A tryptophan on one strand of the target is the bulkiest residue at this binding site, which also takes in neighboring strands, helices and loops. The target is a CpsB/CapC family capsule biosynthesis tyrosine phosphatase from Gammaproteobacteria, possibly a single domain of it. Every structure and binding verdict here comes from computation rather than measurement.

Target: MIDIHNHIIPGIDDGADSLEQALVMLELAQADGIRKLVCTPHMHPGRFDNNSSTIRPGFANLQQQARAAGLSIQLAMAAEVRFSDEMMFQLRRDEIPMIGQWEGFRCLLLEMPHQRIPVGMEQMLDWLHKREIRAVVTIQH

Starting minibinder: MKFSEKRSSNLVPFSIGGRPVLFLDPKDLNEFFEQHRGSNVKYVGDSPDDEEILEALFDYSEQ

Co-folded model of the target and the binder:
């Protein structure tokens, strides 16, 4: 099994608080039959001020410690990006770790508000498409 | 939730304003679609092979 939506990198968002907790979460994921996991911490300006430069060190440390603990689960890094006006600047600055690629398009894990399609969503999708980026959408609860 | 039920339906093809998107977590789609019934959100057909897509999403992510 493959998990592409989680908050396991410690101390970076509202997920795992510590490395010890993060390693327990990976052990449980591995016991459930997850063999590959993409870490997807929140990127949400003003609430979780993450980018590639904040995520990569935390990911690298988690990956190293999981390997040292003898876990066989394979890890990659990306982000769960809250839809906002900041997204175009974040993408232009190469601040977003993308969630892989499908059919020649890079993929963006995009978090939408619980209640509505945001104003400007279609314009954002057009802007992304011109840059060969496809959205993978999560819905906030 | 049982360990076998979660995996095969994680990604569902939709469109928003004629643009293709993939929705993650199909349990939320019925509530989301009902809440957005006046919008340009449409189900686009058969679910893809989730395992093939998930492998590609992992393999092309930074490691």
């Amino acid at each position: 099994m493959i998990d592409i939506h989680n908050h396991i990198i410690p101390g970076i968002d509202d997920g795992a608080d510590s490395l010890e907790q993060a390693l327990v979460m990976l052990e449980l994921a591995q016991a459930d039959g997850i063999r590959k996991l993409v870490c997807t911490p929140h990127m949400h300006p003003g609430r979780f001020d993450n980018n590639s430069s904040t995520i990569r060190p935390g990911f690298a440390n988690l990956q190293q410690q999981a390997r040292a603990a003898g876990l066989s689960i394979q890890l990659a890094m990306a982000a769960e990006v809250r839809f906002s006006d900041e997204m175009m600047f974040q993408l232009r600055r190469d601040e977003i770790p993308m969630i892989g690629q499908w059919e020649g398009f890079r993929c963006l894990l995009l978090e939408m508000p619980h209640q509505r399609i945001p104003v400007g969503m279609e314009q954002m999708l057009d802007w992304l498409h011109k840059r060969e980026i496809r959205a993978v959408v999560t819905i906030q609860h | 939730m049982k360990f076998s039920e979660k995996r095969s339906s994680n990604l569902v093809p939709f469109s928003i304003g004629g643009r293709p998107v993939l929705f993650l977590d199909p349990k939320d789609l019925n509530e989301f679609f009902e809440q957005h019934r006046g919008s340009n959100v449409k189900y686009v057909g058969d679910s893809p092979d989730d395992e093939e897509i998930l492998e590609a999403l992992f393999d092309y992510s930074e490691q």

Each mutant is made from, and compared with, the best design so far, called the template. Substitutions are always in the binder, and the residues they contact are the target's.

## Mutant 1

Problem: How is L24D+L54A+E62A+Q63E predicted to bind compared with the template?

Solution: Far more weakly, with no reliable pose. In the template, binder L24 on strand 2 and L54 on helix 2 both touch target I4. Charging one and shortening the other plausibly spoils that hydrophobic patch, though the two tail substitutions may contribute.

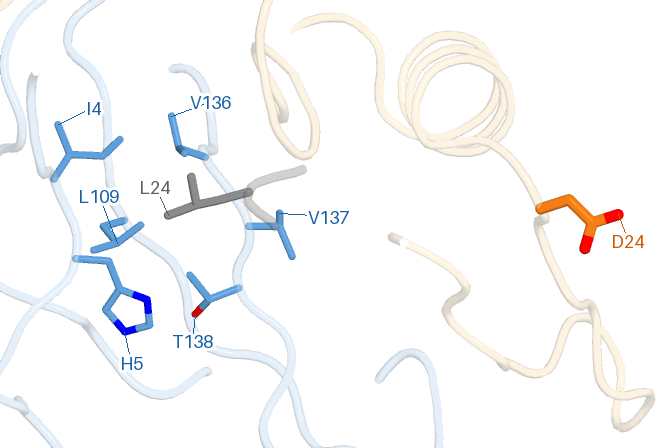
L24D laid onto the template's pose near target I4, H5 and T138, with the old side chain gray, the new one orange and target residues blue. Only one of the repeated predictions is pictured each time, with dashes for its possible hydrogen bonds; the text goes by what most predictions agree on, which may be fewer bonds.

## Mutant 2

Problem: How does D28Y+E62P change predicted affinity?

Solution: It probably leaves it unchanged. Y28 on helix 1 gains a hydrogen bond to target H141. In the tail, P62 gives up the salt bridge to target R56 but keeps the backbone bond to M77.

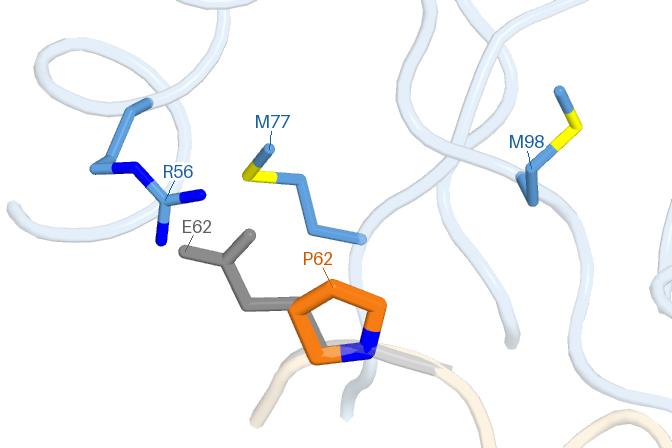
E62P beside target R56 and M77.

## Mutant 3

Problem: Does R7M+V21W+E52W+Q63T weaken or strengthen the modelled association?

Solution: It weakens it greatly. On strand 2, W21 adds target A135 to its L125 contact, but binder R19 loses L125, perhaps through crowding. On helix 2, W52 loses the glutamate's contact with target W102.

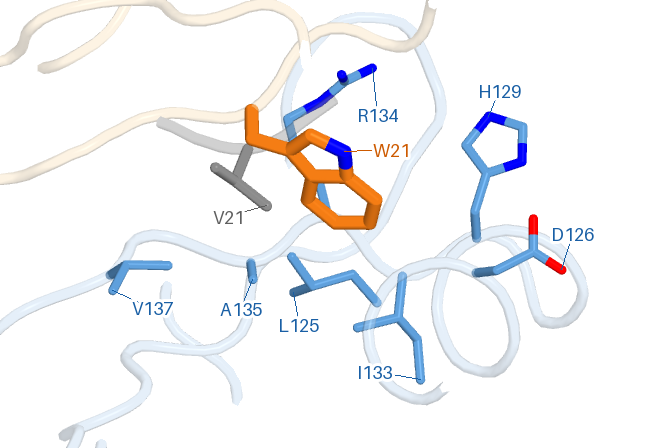
V21W among target L125, A135 and V137.

## Mutant 4

Problem: Is R7K+F23V+L24F+L54V predicted to be beneficial, detrimental or neutral?

Solution: Detrimental. Binder F23 on strand 2 covers target V137 and I139, whereas valine only grazes V137. F24 and V54 keep their partners, so lost hydrophobic cover at 23 is a plausible cause.

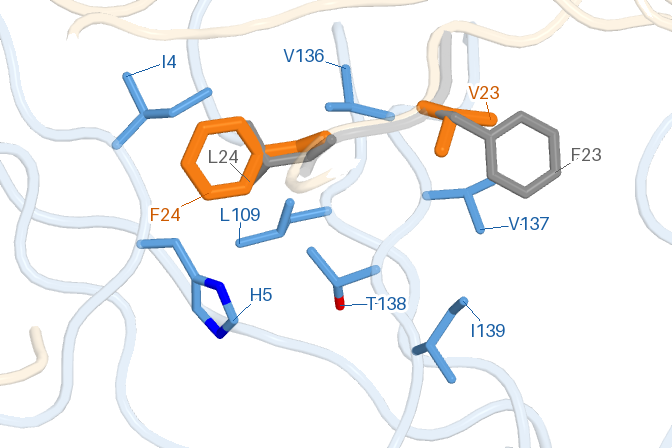
L24F+F23V near target I4, H5, V137 and I139.

## Mutant 5

Problem: With R7Q+R19N+E51Y+F58V, is predicted binding increased, decreased or unchanged?

Solution: Decreased. Binder F58 on helix 2 spans target K36–V38 and Q74–A76, and valine cannot reach the second stretch. N19 and Y51 also forfeit salt bridges to target D126 and R35, so the cost may be shared.

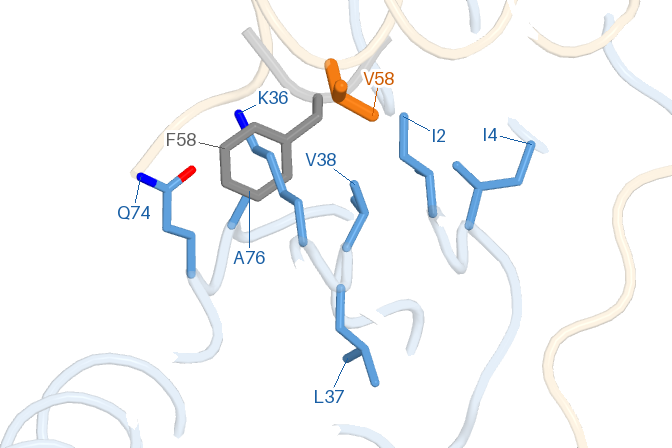
F58V near target K36, V38, Q74 and A76.

## Mutant 6

Problem: Is F58Y+Y60W+S61G+E62M expected to be affinity-enhancing, affinity-reducing or neutral?

Solution: Strongly affinity-reducing. Y58 hydrogen-bonds to the target backbone at Q74 and L75, and W60 reaches R106. However, G61 and M62 lose hydrogen bonds to target G100 and M77, which may loosen the tail.

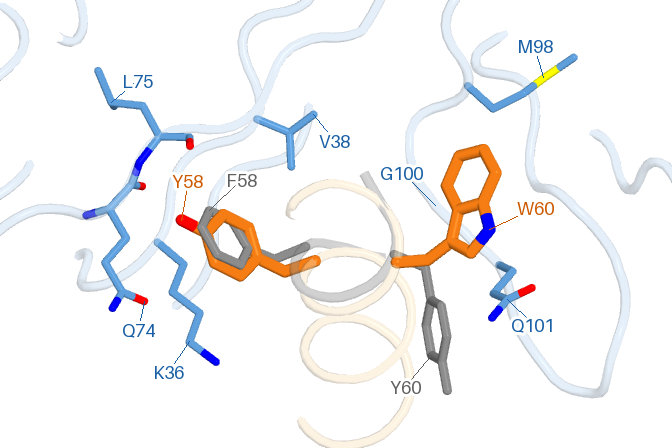
F58Y+Y60W near target Q74, L75, G100 and Q101.

## Mutant 7

Problem: How does predicted binding of D28N+E55K compare with the template's?

Solution: It is about the same. N28 drops a faint contact with target H141. On helix 2, K55 replaces salt bridges to target R35 and K36 with a like charge near K36, suggesting those bridges contribute little.

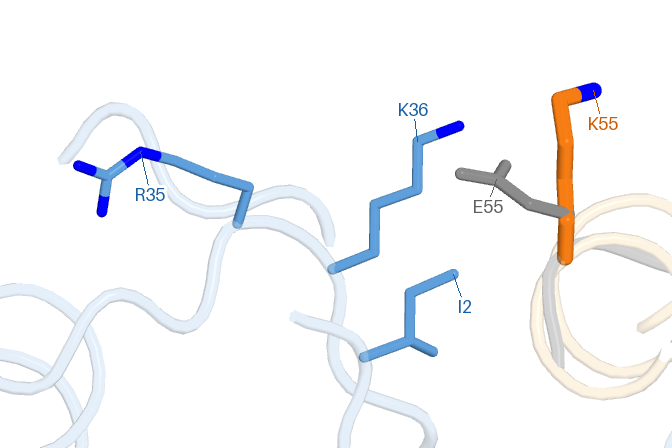
E55K facing target R35 and K36.

## Mutant 8

Problem: What does I53L+L57Q do to predicted affinity?

Solution: It probably lowers it sharply. On helix 2, L53 moves from target W102 to C107, while Q57 leaves C107 to bond with the I99 backbone. The pose shifts, perhaps because a polar amide suits the leucine's hydrophobic place poorly.

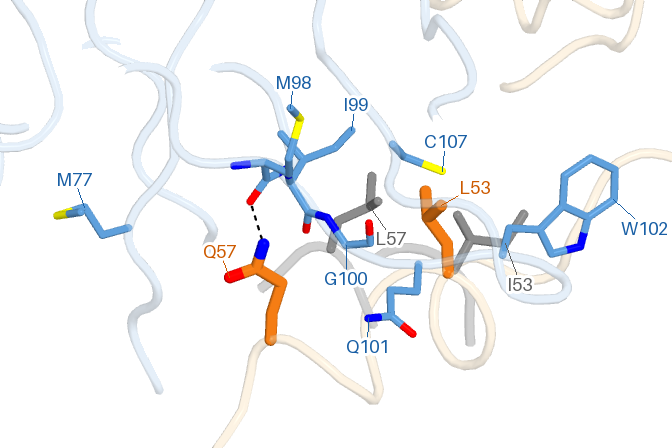
L57Q+I53L near target I99, W102 and C107, with the old binder laid onto the new pose.

## Mutant 9

Problem: Does R7S+E62P weaken or strengthen the modelled association?

Solution: Neither, appreciably. Loop residue S7 loses target M1, and P62 again keeps the backbone bond to M77 without the R56 salt bridge. That bridge appears dispensable.

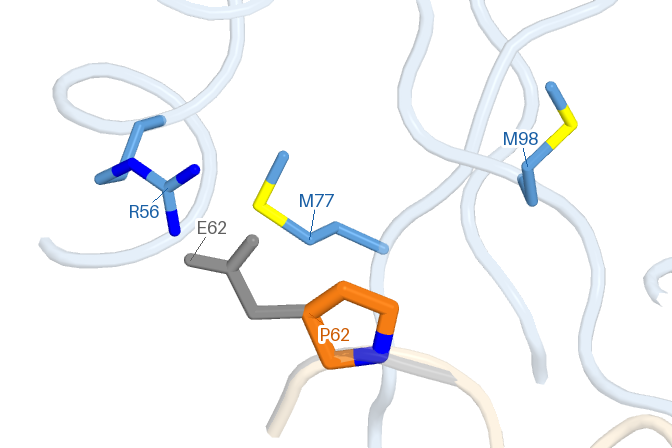
E62P near target R56, M77 and M98.

## Mutant 10

Problem: Which predicted label fits L24F+E55D+S61D+Q63Y: beneficial, detrimental or neutral?

Solution: Highly detrimental. F24 keeps its contacts and D55 still pairs with target K36. The likelier trouble is the tail: D61 and Y63 lose target G100 and A76, and binder E62 releases M77 and R56.

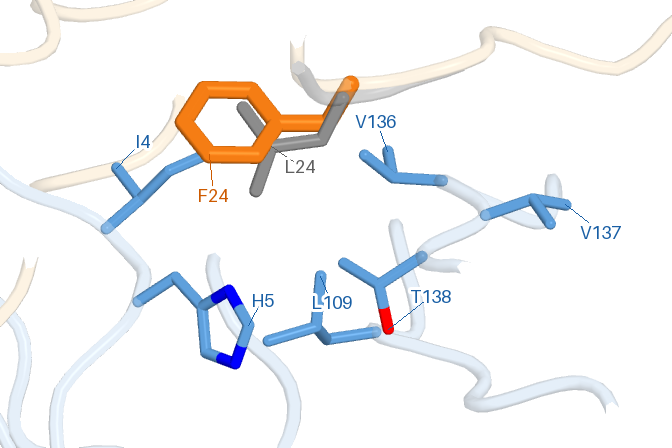
L24F near target I4, H5 and T138.

## Mutant 11

Problem: Does K2S+E5K+D28E+F32Y leave predicted binding increased, decreased or unchanged?

Solution: Increased, making this the new template. On helix 1, Y32 keeps phenylalanine's hydrophobic contacts and adds hydrogen bonds to the target backbone at P113, R116 and I117. The longer E28 reaches target I139 and bonds to H141, while S2 and K5 make no lasting contact. The added hydrogen bonds plausibly help, though no substitution is tested alone.

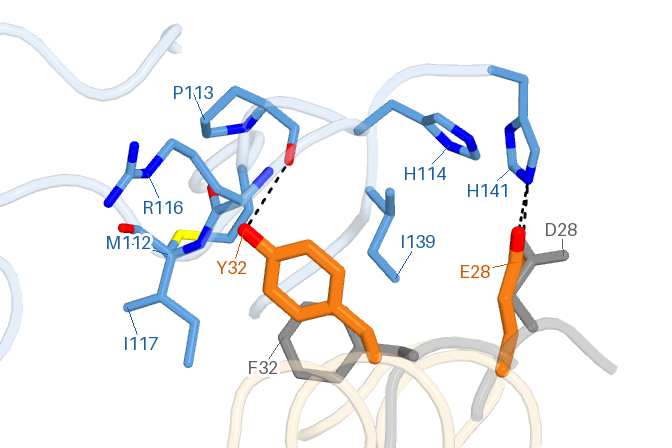
F32Y+D28E beside target P113, R116, I117, I139 and H141.

## Mutant 12

Problem: Is R19L+S39K predicted to be affinity-enhancing, affinity-reducing or neutral?

Solution: Affinity-enhancing, so it becomes the template. L19 on strand 2 gives up the salt bridge to target D126 but lies against L125, D126 and H129. Loop residue K39 only brushes target E122, and binder I16 gains M121 and E122. This target helix may prefer nonpolar cover to an ion pair.

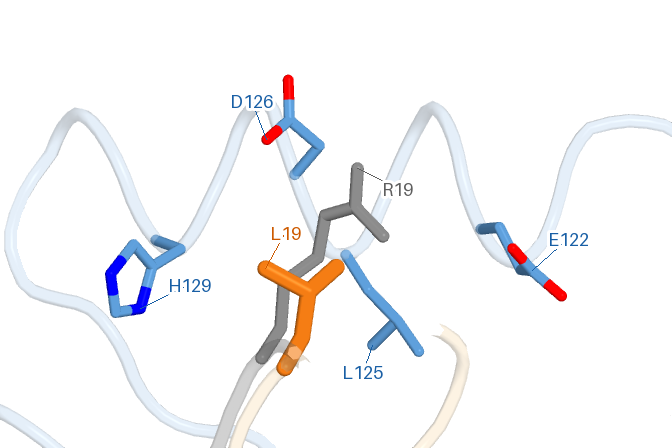
R19L against target L125, D126 and H129.

## Mutant 13

Problem: How is A56E+S61T expected to bind compared with the template?

Solution: Much as the template does. E56 on helix 2 still touches target W102. T61 retains a hydroxyl and the bond to target G100, and adds contact with A76.

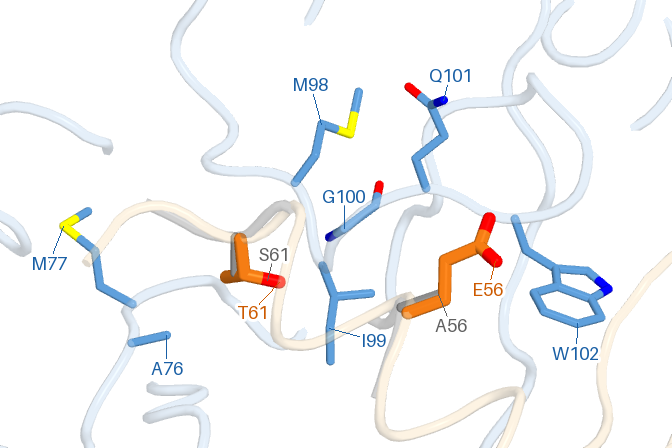
S61T+A56E near target A76, G100 and W102.

## Mutant 14

Problem: How does F3Y+I16L change predicted affinity?

Solution: It probably lowers it a great deal. Loop residue F3 rests against target I8 and A29, but tyrosine moves to M25, perhaps because its hydroxyl fits poorly. On strand 1, L16 loses target E122. Either change could be responsible.

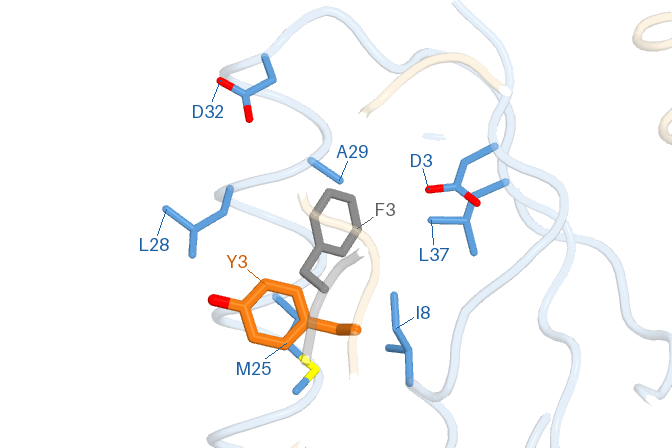
F3Y near target I8, M25 and A29.

## Mutant 15

Problem: Does P13L+G38K weaken or strengthen the modelled association?

Solution: It weakens it greatly. Loop residue K38 gains a salt bridge to target E122, and position 13 on strand 1 touches nothing steadily either way. Binder M1, L11 and I16 each lose a contact. The new contacts do not explain the drop, but proline and glycine may help shape the fold.

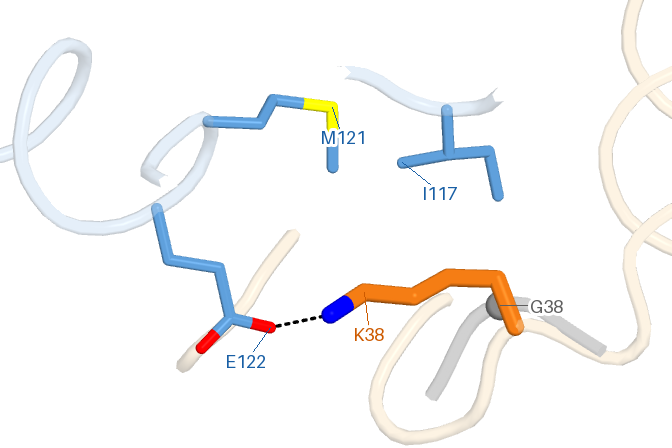
G38K beside target I117 and E122.

## Mutant 16

Problem: Is the predicted effect of K6E+L11V+V21A+L29G beneficial, detrimental or neutral?

Solution: Highly detrimental. Three hydrophobic side chains shrink: V11 only skims target I4, A21 loses L125 and V137, and G29 loses V137–I139. Glycine may also destabilize helix 1.

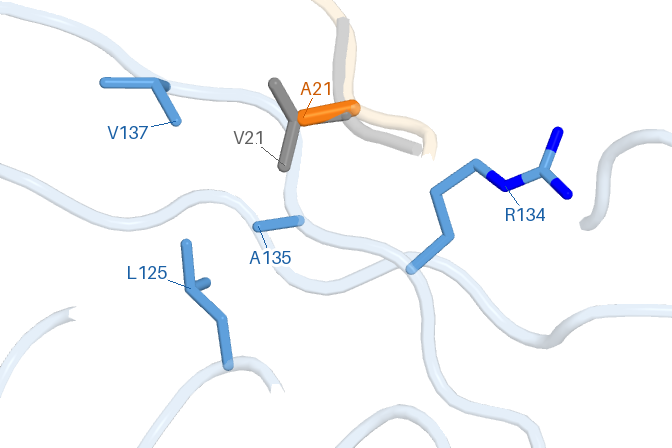
V21A near target L125, A135 and V137.

## Mutant 17

Problem: With S8Y+Y32M+E52F+Q63E, is predicted binding increased, decreased or unchanged?

Solution: Greatly decreased. M32 loses all of tyrosine's hydrogen bonds to the target loop, plus its contacts with M112 and I139. That is a likely cause, although F52 and E63 also slacken against target W102 and A76.

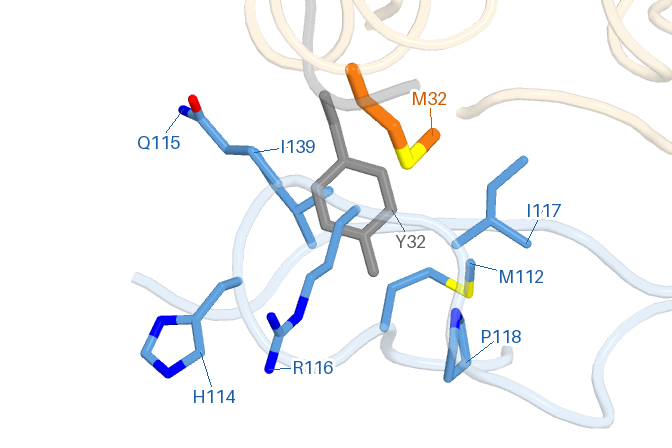
Y32M near target M112, R116, I117 and I139.

## What the predictions favor

The best design is mutant 12, which carries K2S+E5K+D28E+F32Y+R19L+S39K. It has a confidently modelled interface and is predicted to bind far better than the start.

Final minibinder: MSFSKKRSSNLVPFSIGGLPVLFLDPKELNEYFEQHRGKNVKYVGDSPDDEEILEALFDYSEQ

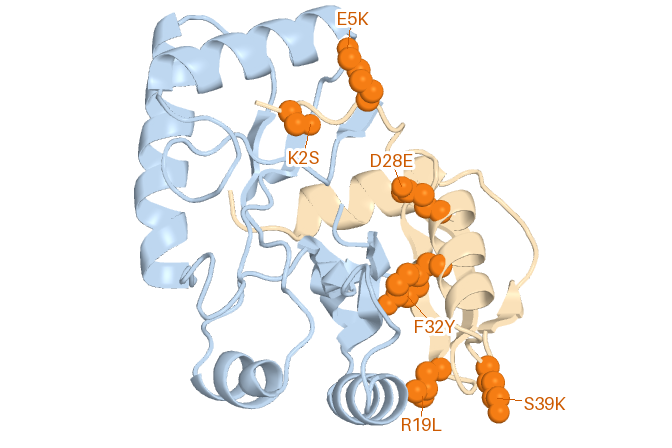
The final complex, with the target pale blue, the binder pale orange and side chains that differ from the start as orange spheres.

The predictions favor a binder whose strand 2 pairs with the target backbone at A135 and V137, surrounded by hydrophobic side chains: I16, L19, V21, F23, L24 and L29. They favor Y32 against the target's P113–I117 loop, E28 beside target H141, and F3 against target I8 and A29.

Helix 2 does best with nonpolar I53, L54, L57 and F58. The tail appears to need serine or threonine at 61, and a backbone bond from 62 to target M77. Salt bridges from binder positions 19, 55 and 62 look expendable.

Avoid shrinking the hydrophobic anchors or making them polar, enlarging V21, and replacing P13 and G38 together. These preferences are inferences, since every mutant combines substitutions.